The target is the phosphate signaling complex protein PhoU from Sphingorhabdus sp.

Target sequence: MSTGTRHTISAFDDDMDEIRGLIAEMGARAETAVVAAMKALSDHDIELAASVRAEDKVIDTLETDVERLVVRTIALRAPMADDLRELIAALKMSAVIERIGDYAKNIAKRVPKMEGKIHASAKEQLGRMGEIVVEMIRTAMDAYAKRDIDLARAVTIRDDDVDQLNKDLFVDFVAYVAKNPKNATEVAHLLFTAKNLERIGDHTTTVAQMIYFTETGENLPDA

Starting binder sequence, the first reference: MSRRDRRDDRDDERDRRIDRLEKKLVRYVRQLADVLSNPDSNDEDDIRQIKILLRKIIEVLEDM

In silico complex, binder last:
């Protein structure tokens, strides 16, 4: 880094602020996509499901914008050490958030493949799991905005609840299909949904781990 | 081929892969439902088939 030039330091900080703003927008859109996908599933709302699928393209565009701006910042500022590490982390984080949007799209794609509203116990169980992953995304993005390692740690602890719910749902849905064999197609899509929610939790935990490492230089211990 | 075209191709391949996994999942869950609802089968053969189908279902879900 060039010493004695305030413009060079300020210009990198401006570029990094712009990158962080794009990542924050990606996170907000991914959170909204998960909320909308789960609502569309719960209400059998085919039009809402279609909007989630269309909105995923916006997240893809934002990922491309982050990639372009990271490359431009490297070329213009020649960052080293910690600054380069933060830029690389931003690039990786944007890819992980894009996957969260993709998993929300996968959930929304189930809605038109079902005959109607899902059964009451599935609505309750998947609803609870969805609420937890939405809370995790919100907390991870708050941790990012505030550079708050305690919020990042809280996300990883919460992921254990998602993993346990996914295990419980598998057992319950298998038991349901044994008693309701003509609902097998519905159960398959519900298992699909639960797995995509678990993937969202896992990827949100990865975001939190990246925040923690960027701020501390150390890996976040497993919960 | 532009960067946008490569990204569109990536997304298309993801969609096709997910569609294949979905079809397998529906098939295996239907087969599981059939085995679980049939009281006339040999218990040892039924238990073996249930284990195979559960393993296949778990494998499909892990591939997502």
């Amino acid at each position: 880094m060039s010493t004695g030039t305030r413009h060079t330091i300020s210009a990198f900080d401006d570029d990094m602020d712009e990158i962080r703003g794009l990542i924050a927008e990606m996170g907000a859109r991914a959170e909204t996509a998960v909320v909308a996908a789960m609502k569309a599933l719960s209400d059998h709302d085919i039009e809402l499901a279609a909007s989630v699928r269309a909105e995923d393209k916006v997240i893809d565009t934002l990922e491309t914008d982050v990639e372009r701006l990271v490359v431009r910042t490297i070329a213009l500022r020649a960052p080293m050490a910690d600054d380069l590490r933060e830029l690389i982390a931003a690039l990786k984080m944007s890819a992980v958030i894009e996957r969260i949007g993709d998993y929300a799209k996968n959930i929304a794609k189930r809605v038109p493949k079902m005959e109607g509203k899902i059964h009451a116990s599935a609505k309750e169980q998947l609803g609870r799991m969805g609420e937890i992953v939405v809370e995790m995304i919100r907390t991870a993005m708050d941790a990012y905005a505030k550079r708050d390692i305690d919020l990042a740690r809280a996300v990883t602890i919460r992921d254990d609840d998602v993993d346990q719910l996914n295990k419980d749902l598998f057992v319950d849905f298998v038991a349901y299909v044994a008693k309701n064999p003509k609902n097998a197609t519905e159960v398959a899509h519900l298992l699909f949904t639960a797995k995509n929610l678990e993937r969202i939790g896992d990827h949100t935990t990865t975001v939190a781990q990246m925040i923690y490492f960027t701020e501390t230089g150390e890996n976040l211990p497993d919960a | 081929m532009s960067r946008r075209d490569r990204r569109d191709d990536r997304d298309d391949e993801r969609d096709r892969r997910i569609d294949r996994l979905e079809k397998k999942l529906v098939r295996y869950v239907r087969q599981l439902a059939d085995v679980l609802s049939n009281p006339d089968s040999n218990d040892e053969d039924d238990i073996r088939q249930i284990k195979i189908l559960l393993r296949k279902i778990i494998e499909v879900l892990e591939d997502m």

All structures, contacts and binding effects described here were computed, not measured, and any of them may be mistaken.

**Variant 1: position 3**

Flag on arginine 3 to asparagine: possible no-op for affinity, by prediction. Arg3 sat near the start of the binder's first helix, where it only skimmed the target's Glu67. Asn3 made no lasting contact with the target. Asparagine has no charge to offer a glutamate, but the arginine had been making little use of its own, which may be why the exchange cost nothing. The reference was unchanged.

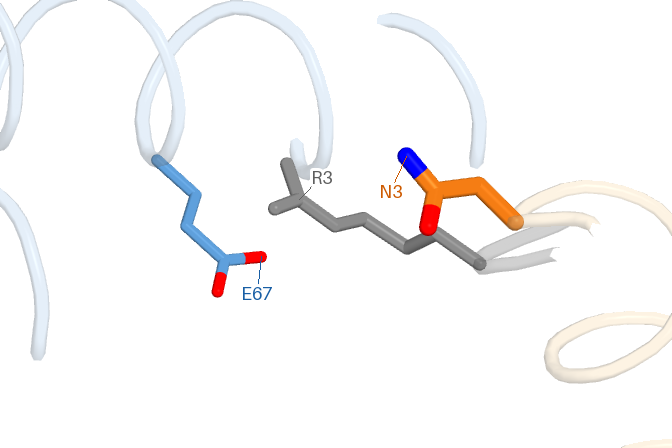
Arginine 3 to asparagine, with the old side chain in gray, the new one in orange and the target's Glu67 in blue. In every panel, a dashed line is a polar contact in that particular model; only those that persist from model to model count as bonds in the text.

**Variant 2: positions 32 and 54**

Seemingly, the affinity of the variant carrying leucine 32 to arginine and leucine 54 to methionine was far lower than that of the reference, according to the model. Leu32, on the first helix, had only lightly touched the target's Val174. Leu54, on the second helix, had lain against Phe170 and Val174. The variant's predicted complex was too uncertain for its new contacts to be read. Arginine brings a charge to a nonpolar neighborhood, a plausible source of trouble, but the pair did not show which mutation mattered. Neither was kept.

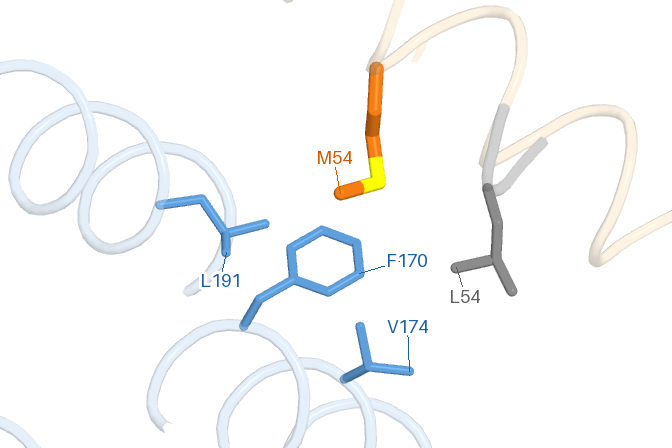
Leucine 54 to methionine, laid onto the earlier design's pose, with the target's Phe170, Val174 and Leu191.

**Variant 3: positions 7 and 22**

Annotation for arginine 7 to lysine with glutamate 22 to asparagine: probably a worse binder, as predicted. Both residues lay on the first helix. Arg7 had formed salt bridges with the target's Glu63 and Glu67 and a hydrogen bond with Thr64; Lys7 kept only the salt bridge with Glu63. Glu22 had paired with Arg110 and Lys113, whereas Asn22 merely rested against Arg110 and Phe192. Elsewhere, the binder's Arg14 gained a salt bridge with Asp102, while Arg10 and Asp15 lost some of theirs. The weaker charge pairing may have contributed, though the two mutations were not separated. The reference stood.

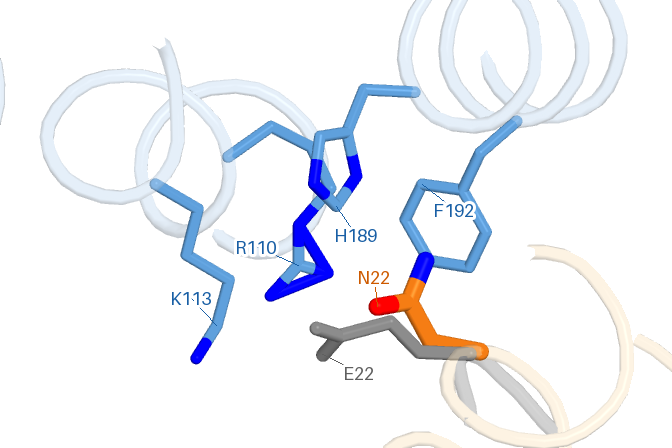
Glutamate 22 to asparagine, with the target's Arg110, Lys113, His189 and Phe192.

**Variant 4: position 11**

Flag on aspartate 11 to lysine: possible affinity gain, by prediction. Asp11, on the first helix, had faced the target's Asp60 and Glu98, placing negative charge against negative charge. Lys11 formed salt bridges with Asp60, Glu63 and Glu98 and lay along Asp60. The binder's Arg14 also gained a salt bridge with Asp102, although Arg10 lost its pairings with Glu63 and Glu98, and Asp15 lost the one with Lys109. The likely reason for the gain is that a repulsion became an attraction. Lys11 was carried forward in the new reference.

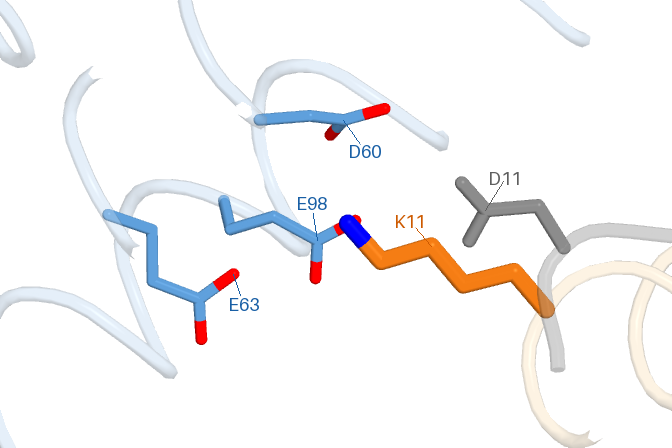
Aspartate 11 to lysine, with the target's Asp60, Glu63 and Glu98.

**Variant 5: positions 11 and 22**

Seemingly, the variant combining lysine 11 to arginine with glutamate 22 to asparagine had a far lower affinity than the reference, in the model's estimate. Arg11 reproduced the contacts of Lys11: salt bridges with the target's Asp60, Glu63 and Glu98, and packing on Asp60. At position 22 the change was greater. Glu22 had paired with Arg110 and Lys113 and also touched His189 and Phe192, while Asn22 kept only contacts with Arg110 and Phe192. The lost charge pairing is a possible reason, but the mutations came together and the blame could not be assigned. Lys11 and Glu22 remained.

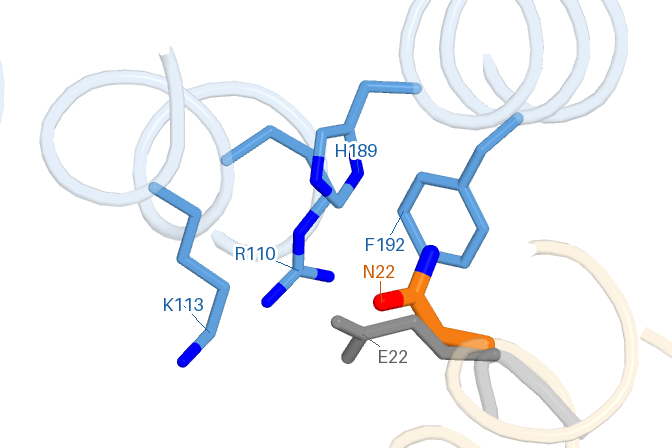
Glutamate 22 to asparagine in the Lys11 background, with the target's Arg110, Lys113, His189 and Phe192.

**Variant 6: positions 25 and 32**

Annotation for leucine 25 to methionine with leucine 32 to isoleucine: probably a much worse binder, by prediction. Leu25, on the first helix, had packed against the target's Ala188 and Phe192; Met25 touched Ala188 and Leu191 instead. Leu32 had made slight contact with Val174 and Val177, and Ile32 kept only the latter. Two further binder contacts disappeared, Ser37 with Pro181 and Leu61 with Leu191. All four side chains exchanged were nonpolar, and these modest shifts do not account for so large a predicted loss. Both leucines were retained.

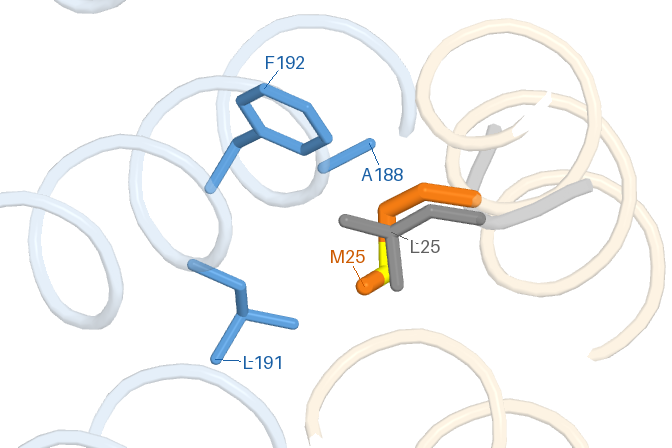
Leucine 25 to methionine, with the target's Ala188, Leu191 and Phe192.

**Variant 7: positions 15 and 26**

Flag on aspartate 15 to tyrosine and valine 26 to serine: possible affinity loss, and a large one in the prediction. Asp15, on the first helix, had a salt bridge with the target's Lys105, though it also sat near the like-charged Asp102. Val26, further along the same helix, had packed on Ala188. The model gave no dependable placement for Tyr15 or Ser26. Tyrosine cannot replace the aspartate's charge, and serine is smaller and more polar than valine; either might have hurt, and the pair left that open. The reference did not change.

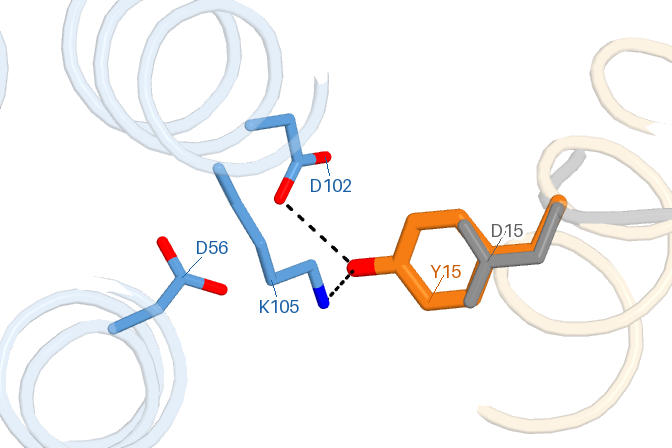
Aspartate 15 to tyrosine, with the target's Asp56, Asp102 and Lys105.

**Variant 8: positions 3 and 61**

Seemingly, the affinity of the variant with arginine 3 to valine and leucine 61 to serine was far lower than the reference's, as computed. In this reference Arg3 formed a salt bridge with the target's Glu67, and Val3 had no lasting contact. Leu61, on the second helix, had packed against Phe170, Leu191 and Lys195, whereas Ser61 only brushed Lys195 and Arg199. Serine is too small and polar to replace leucine's nonpolar surface, which may explain much of the loss, although the valine's share was not isolated. Neither mutation was adopted.

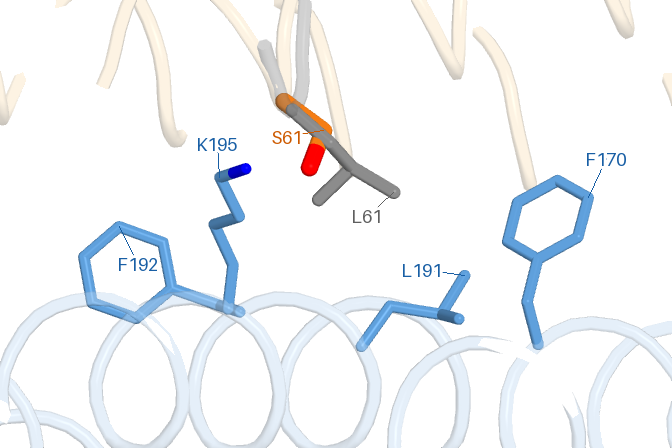
Leucine 61 to serine, with the target's Phe170, Leu191, Phe192 and Lys195.

**Variant 9: positions 5 and 7**

Annotation for aspartate 5 to glutamate with arginine 7 to aspartate: probably a worse binder, on the model's evidence. Residue 5, near the start of the first helix, had no lasting contact with the target before or after the exchange. Arg7 had bridged the target's Glu63 and Glu67; Asp7 instead placed a negative charge close to Glu67. That reversal of charge is the likelier cause, but the variant did not test it alone. Asp5 and Arg7 stayed.

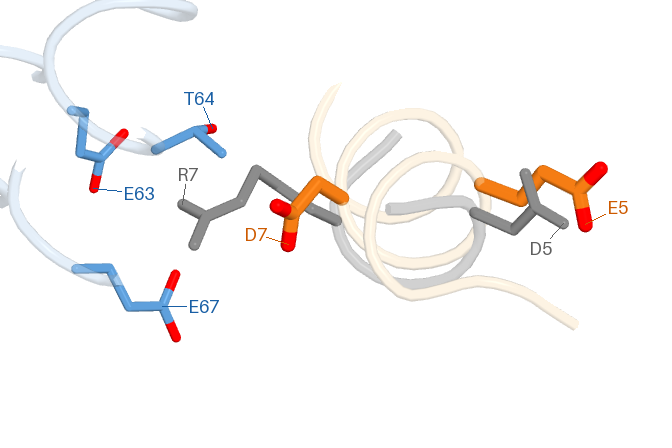
Aspartate 5 to glutamate and arginine 7 to aspartate, with the target's Glu63, Thr64 and Glu67.

**Variant 10: positions 11 and 25**

Flag on lysine 11 to glutamine and leucine 25 to tyrosine: possible affinity loss, predicted to be large. Lys11 had held salt bridges with the target's Asp60, Glu63 and Glu98, and Leu25 had packed on Ala188 and Phe192. The modelled complex was too unsettled to show what replaced them. Glutamine carries no charge with which to answer the acidic residues, and tyrosine is bulkier than leucine, so both are candidates. The reference kept Lys11 and Leu25.

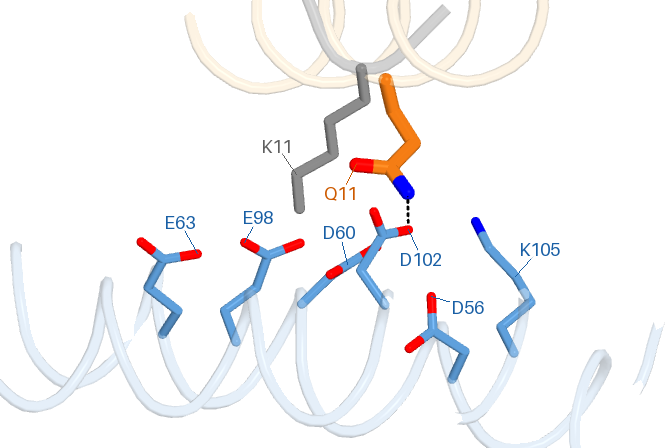
Lysine 11 to glutamine, with the target's Asp56, Asp60, Glu63, Glu98, Asp102 and Lys105.

**Variant 11: position 32**

Seemingly, the leucine 32 to arginine variant's affinity for the target was far lower than that of the reference, by prediction. Here the mutation stood alone. Leu32 had made only light contact with the target's Val174 and Val177, and with arginine in its place no reliable arrangement of the complex emerged. A charged side chain is poorly suited to nonpolar surroundings, which probably mattered more than the few contacts lost. The result also showed that this mutation could by itself produce a large predicted loss like that of variant 2. Leu32 was kept.

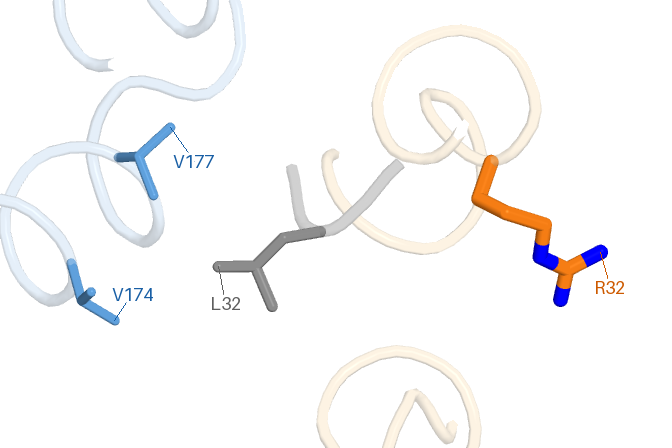
Leucine 32 to arginine, laid onto the earlier design's pose, with the target's Val174 and Val177.

**Variant 12: positions 26 and 36**

Annotation for valine 26 to isoleucine with leucine 36 to phenylalanine: probably a better binder, as predicted. Both residues were on the first helix. Ile26 packed on the target's Ala188, as Val26 had. Leu36 had touched Ala178, and Phe36 reached both Ala178 and Val177. Each new side chain was larger and still nonpolar, so fuller packing is a reasonable explanation, though the individual contributions are unknown. Ile26 and Phe36 joined Lys11 in the new reference.

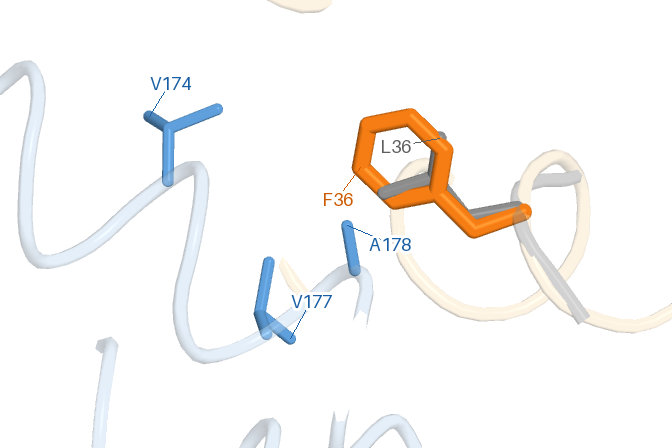
Leucine 36 to phenylalanine, with the target's Val174, Val177 and Ala178.

**Variant 13: position 62**

Flag on glutamate 62 to arginine: possible affinity loss, a large one by the model's ranking. Glu62, near the end of the second helix, had formed a salt bridge with the target's Lys195, while its backbone made a hydrogen bond to Arg199. Arg62 kept the backbone bond but lost the salt bridge. The binder's Glu22 also lost its contact with Phe192. Putting a positive side chain near two positive target residues probably replaced attraction with repulsion. Glu62 remained in the reference.

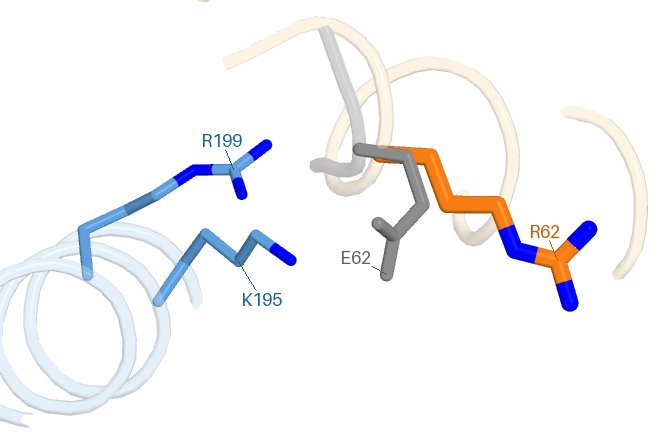
Glutamate 62 to arginine, with the target's Lys195 and Arg199.

**Variant 14: positions 7 and 36**

Seemingly, the variant with arginine 7 to glutamate and phenylalanine 36 to methionine had a far lower affinity than the reference, as modelled. Glu7 kept a hydrogen bond with the target's Thr64 but gave up the salt bridges with Glu63 and Glu67, and now lay close to the like-charged Glu67. Met36 still packed on Ala178, exchanging Val177 for Val174. The clearer disturbance was the charge reversal at position 7, yet the loss of the aromatic ring could also have counted. Arg7 and Phe36 stayed in place.

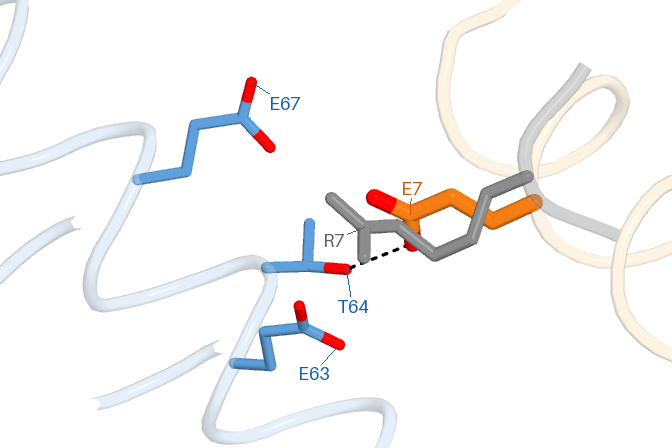
Arginine 7 to glutamate, with the target's Glu63, Thr64 and Glu67.

**Variant 15: positions 18 and 64**

Annotation for isoleucine 18 to methionine with methionine 64 to isoleucine: probably a better binder, by prediction. Residue 18, on the first helix, packed on the target's Phe192 before and after. Residue 64, in the loop at the binder's end, likewise kept its packing on Phe192 and Lys195. The only listed difference elsewhere was that Glu22 lost contact with Phe192. The contacts therefore do not explain the gain. Met18 and Ile64 were both carried forward.

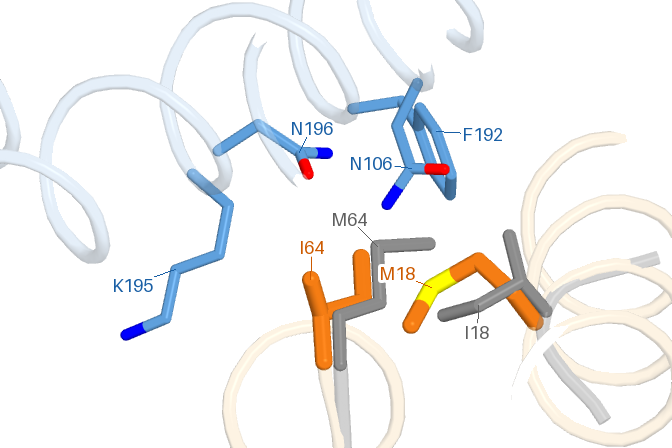
Isoleucine 18 to methionine and methionine 64 to isoleucine, with the target's Asn106, Phe192, Lys195 and Asn196.

**Variant 16: positions 7 and 22**

Flag on arginine 7 to glutamate and glutamate 22 to alanine: possible no-op for affinity, according to the prediction. Glu7 lost the salt bridges with the target's Glu63 and Glu67 and sat near Glu63 with like charge. Ala22 lost the pairing with Arg110 and Lys113 and packed on Phe192. In partial exchange, the binder's Asp19 gained a salt bridge with Arg110, Met18 reached Asn106, and Leu25 reached Leu191. These gains may have offset the losses. The reference was left as it was.

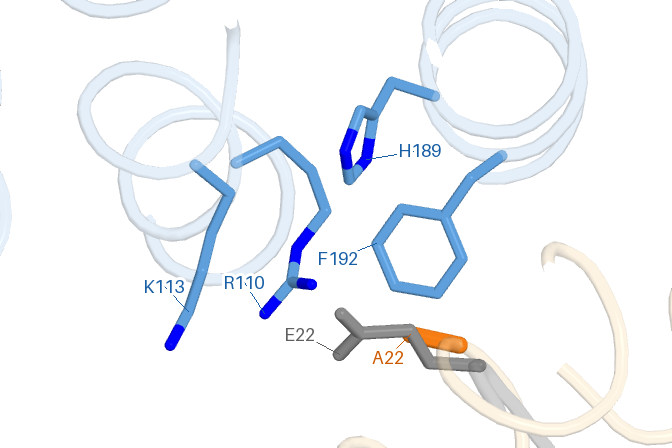
Glutamate 22 to alanine, with the target's Arg110, Lys113, His189 and Phe192.

**Final design**

The best design overall was the reference set by variant 15, with Lys11, Met18, Ile26, Phe36 and Ile64. It was predicted to bind far better than the starting design, and its modelled interface was confident.

Final binder sequence: MSRRDRRDDRKDERDRRMDRLEKKLIRYVRQLADVFSNPDSNDEDDIRQIKILLRKIIEVLEDI

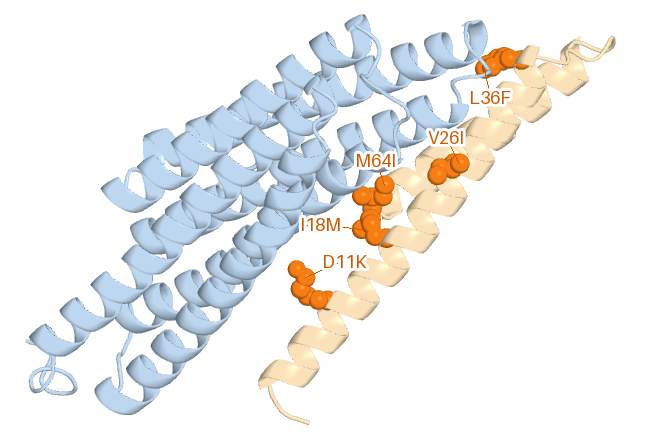
The whole final complex, with the target in pale blue, the binder in pale orange and the side chains that differ from the start as orange spheres.

**What this target wants from a binder**

The predictions favor a first helix whose early part is positively charged where it meets the target's acidic residues. Position 11 gives the clearest case: lysine facing Asp60 and Glu98 was favored over aspartate. Arginine at 7 suits Glu63 and Glu67, and its replacements usually accompanied losses, but glutamate there was neutral alongside Ala22, so it does not appear indispensable.

Further along, the target turns basic. Glutamate at 62, opposite Lys195, is well supported, since arginine there was predicted to be far worse on its own. Glutamate at 22 can pair with Arg110 and Lys113; asparagine appeared only in losing pairs, yet alanine was tolerated in a neutral one, so its value is less certain.

Between these charged regions, the predictions favor nonpolar side chains: leucine at 25, isoleucine at 26 and phenylalanine at 36 on the first helix, and leucine at 54 and 61 on the second, against target residues such as Phe170, Val177, Ala188 and Phe192. Most of this evidence comes from paired mutations. Methionine at 18 and isoleucine at 64 were favored together, for reasons the contacts do not reveal.

The plainest things to avoid are a charge at position 32, where arginine alone was predicted to be very damaging, and side chains that set like charge against like at 11 or 62. Small polar replacements at 26 and 61 also look unwise, though neither was examined alone.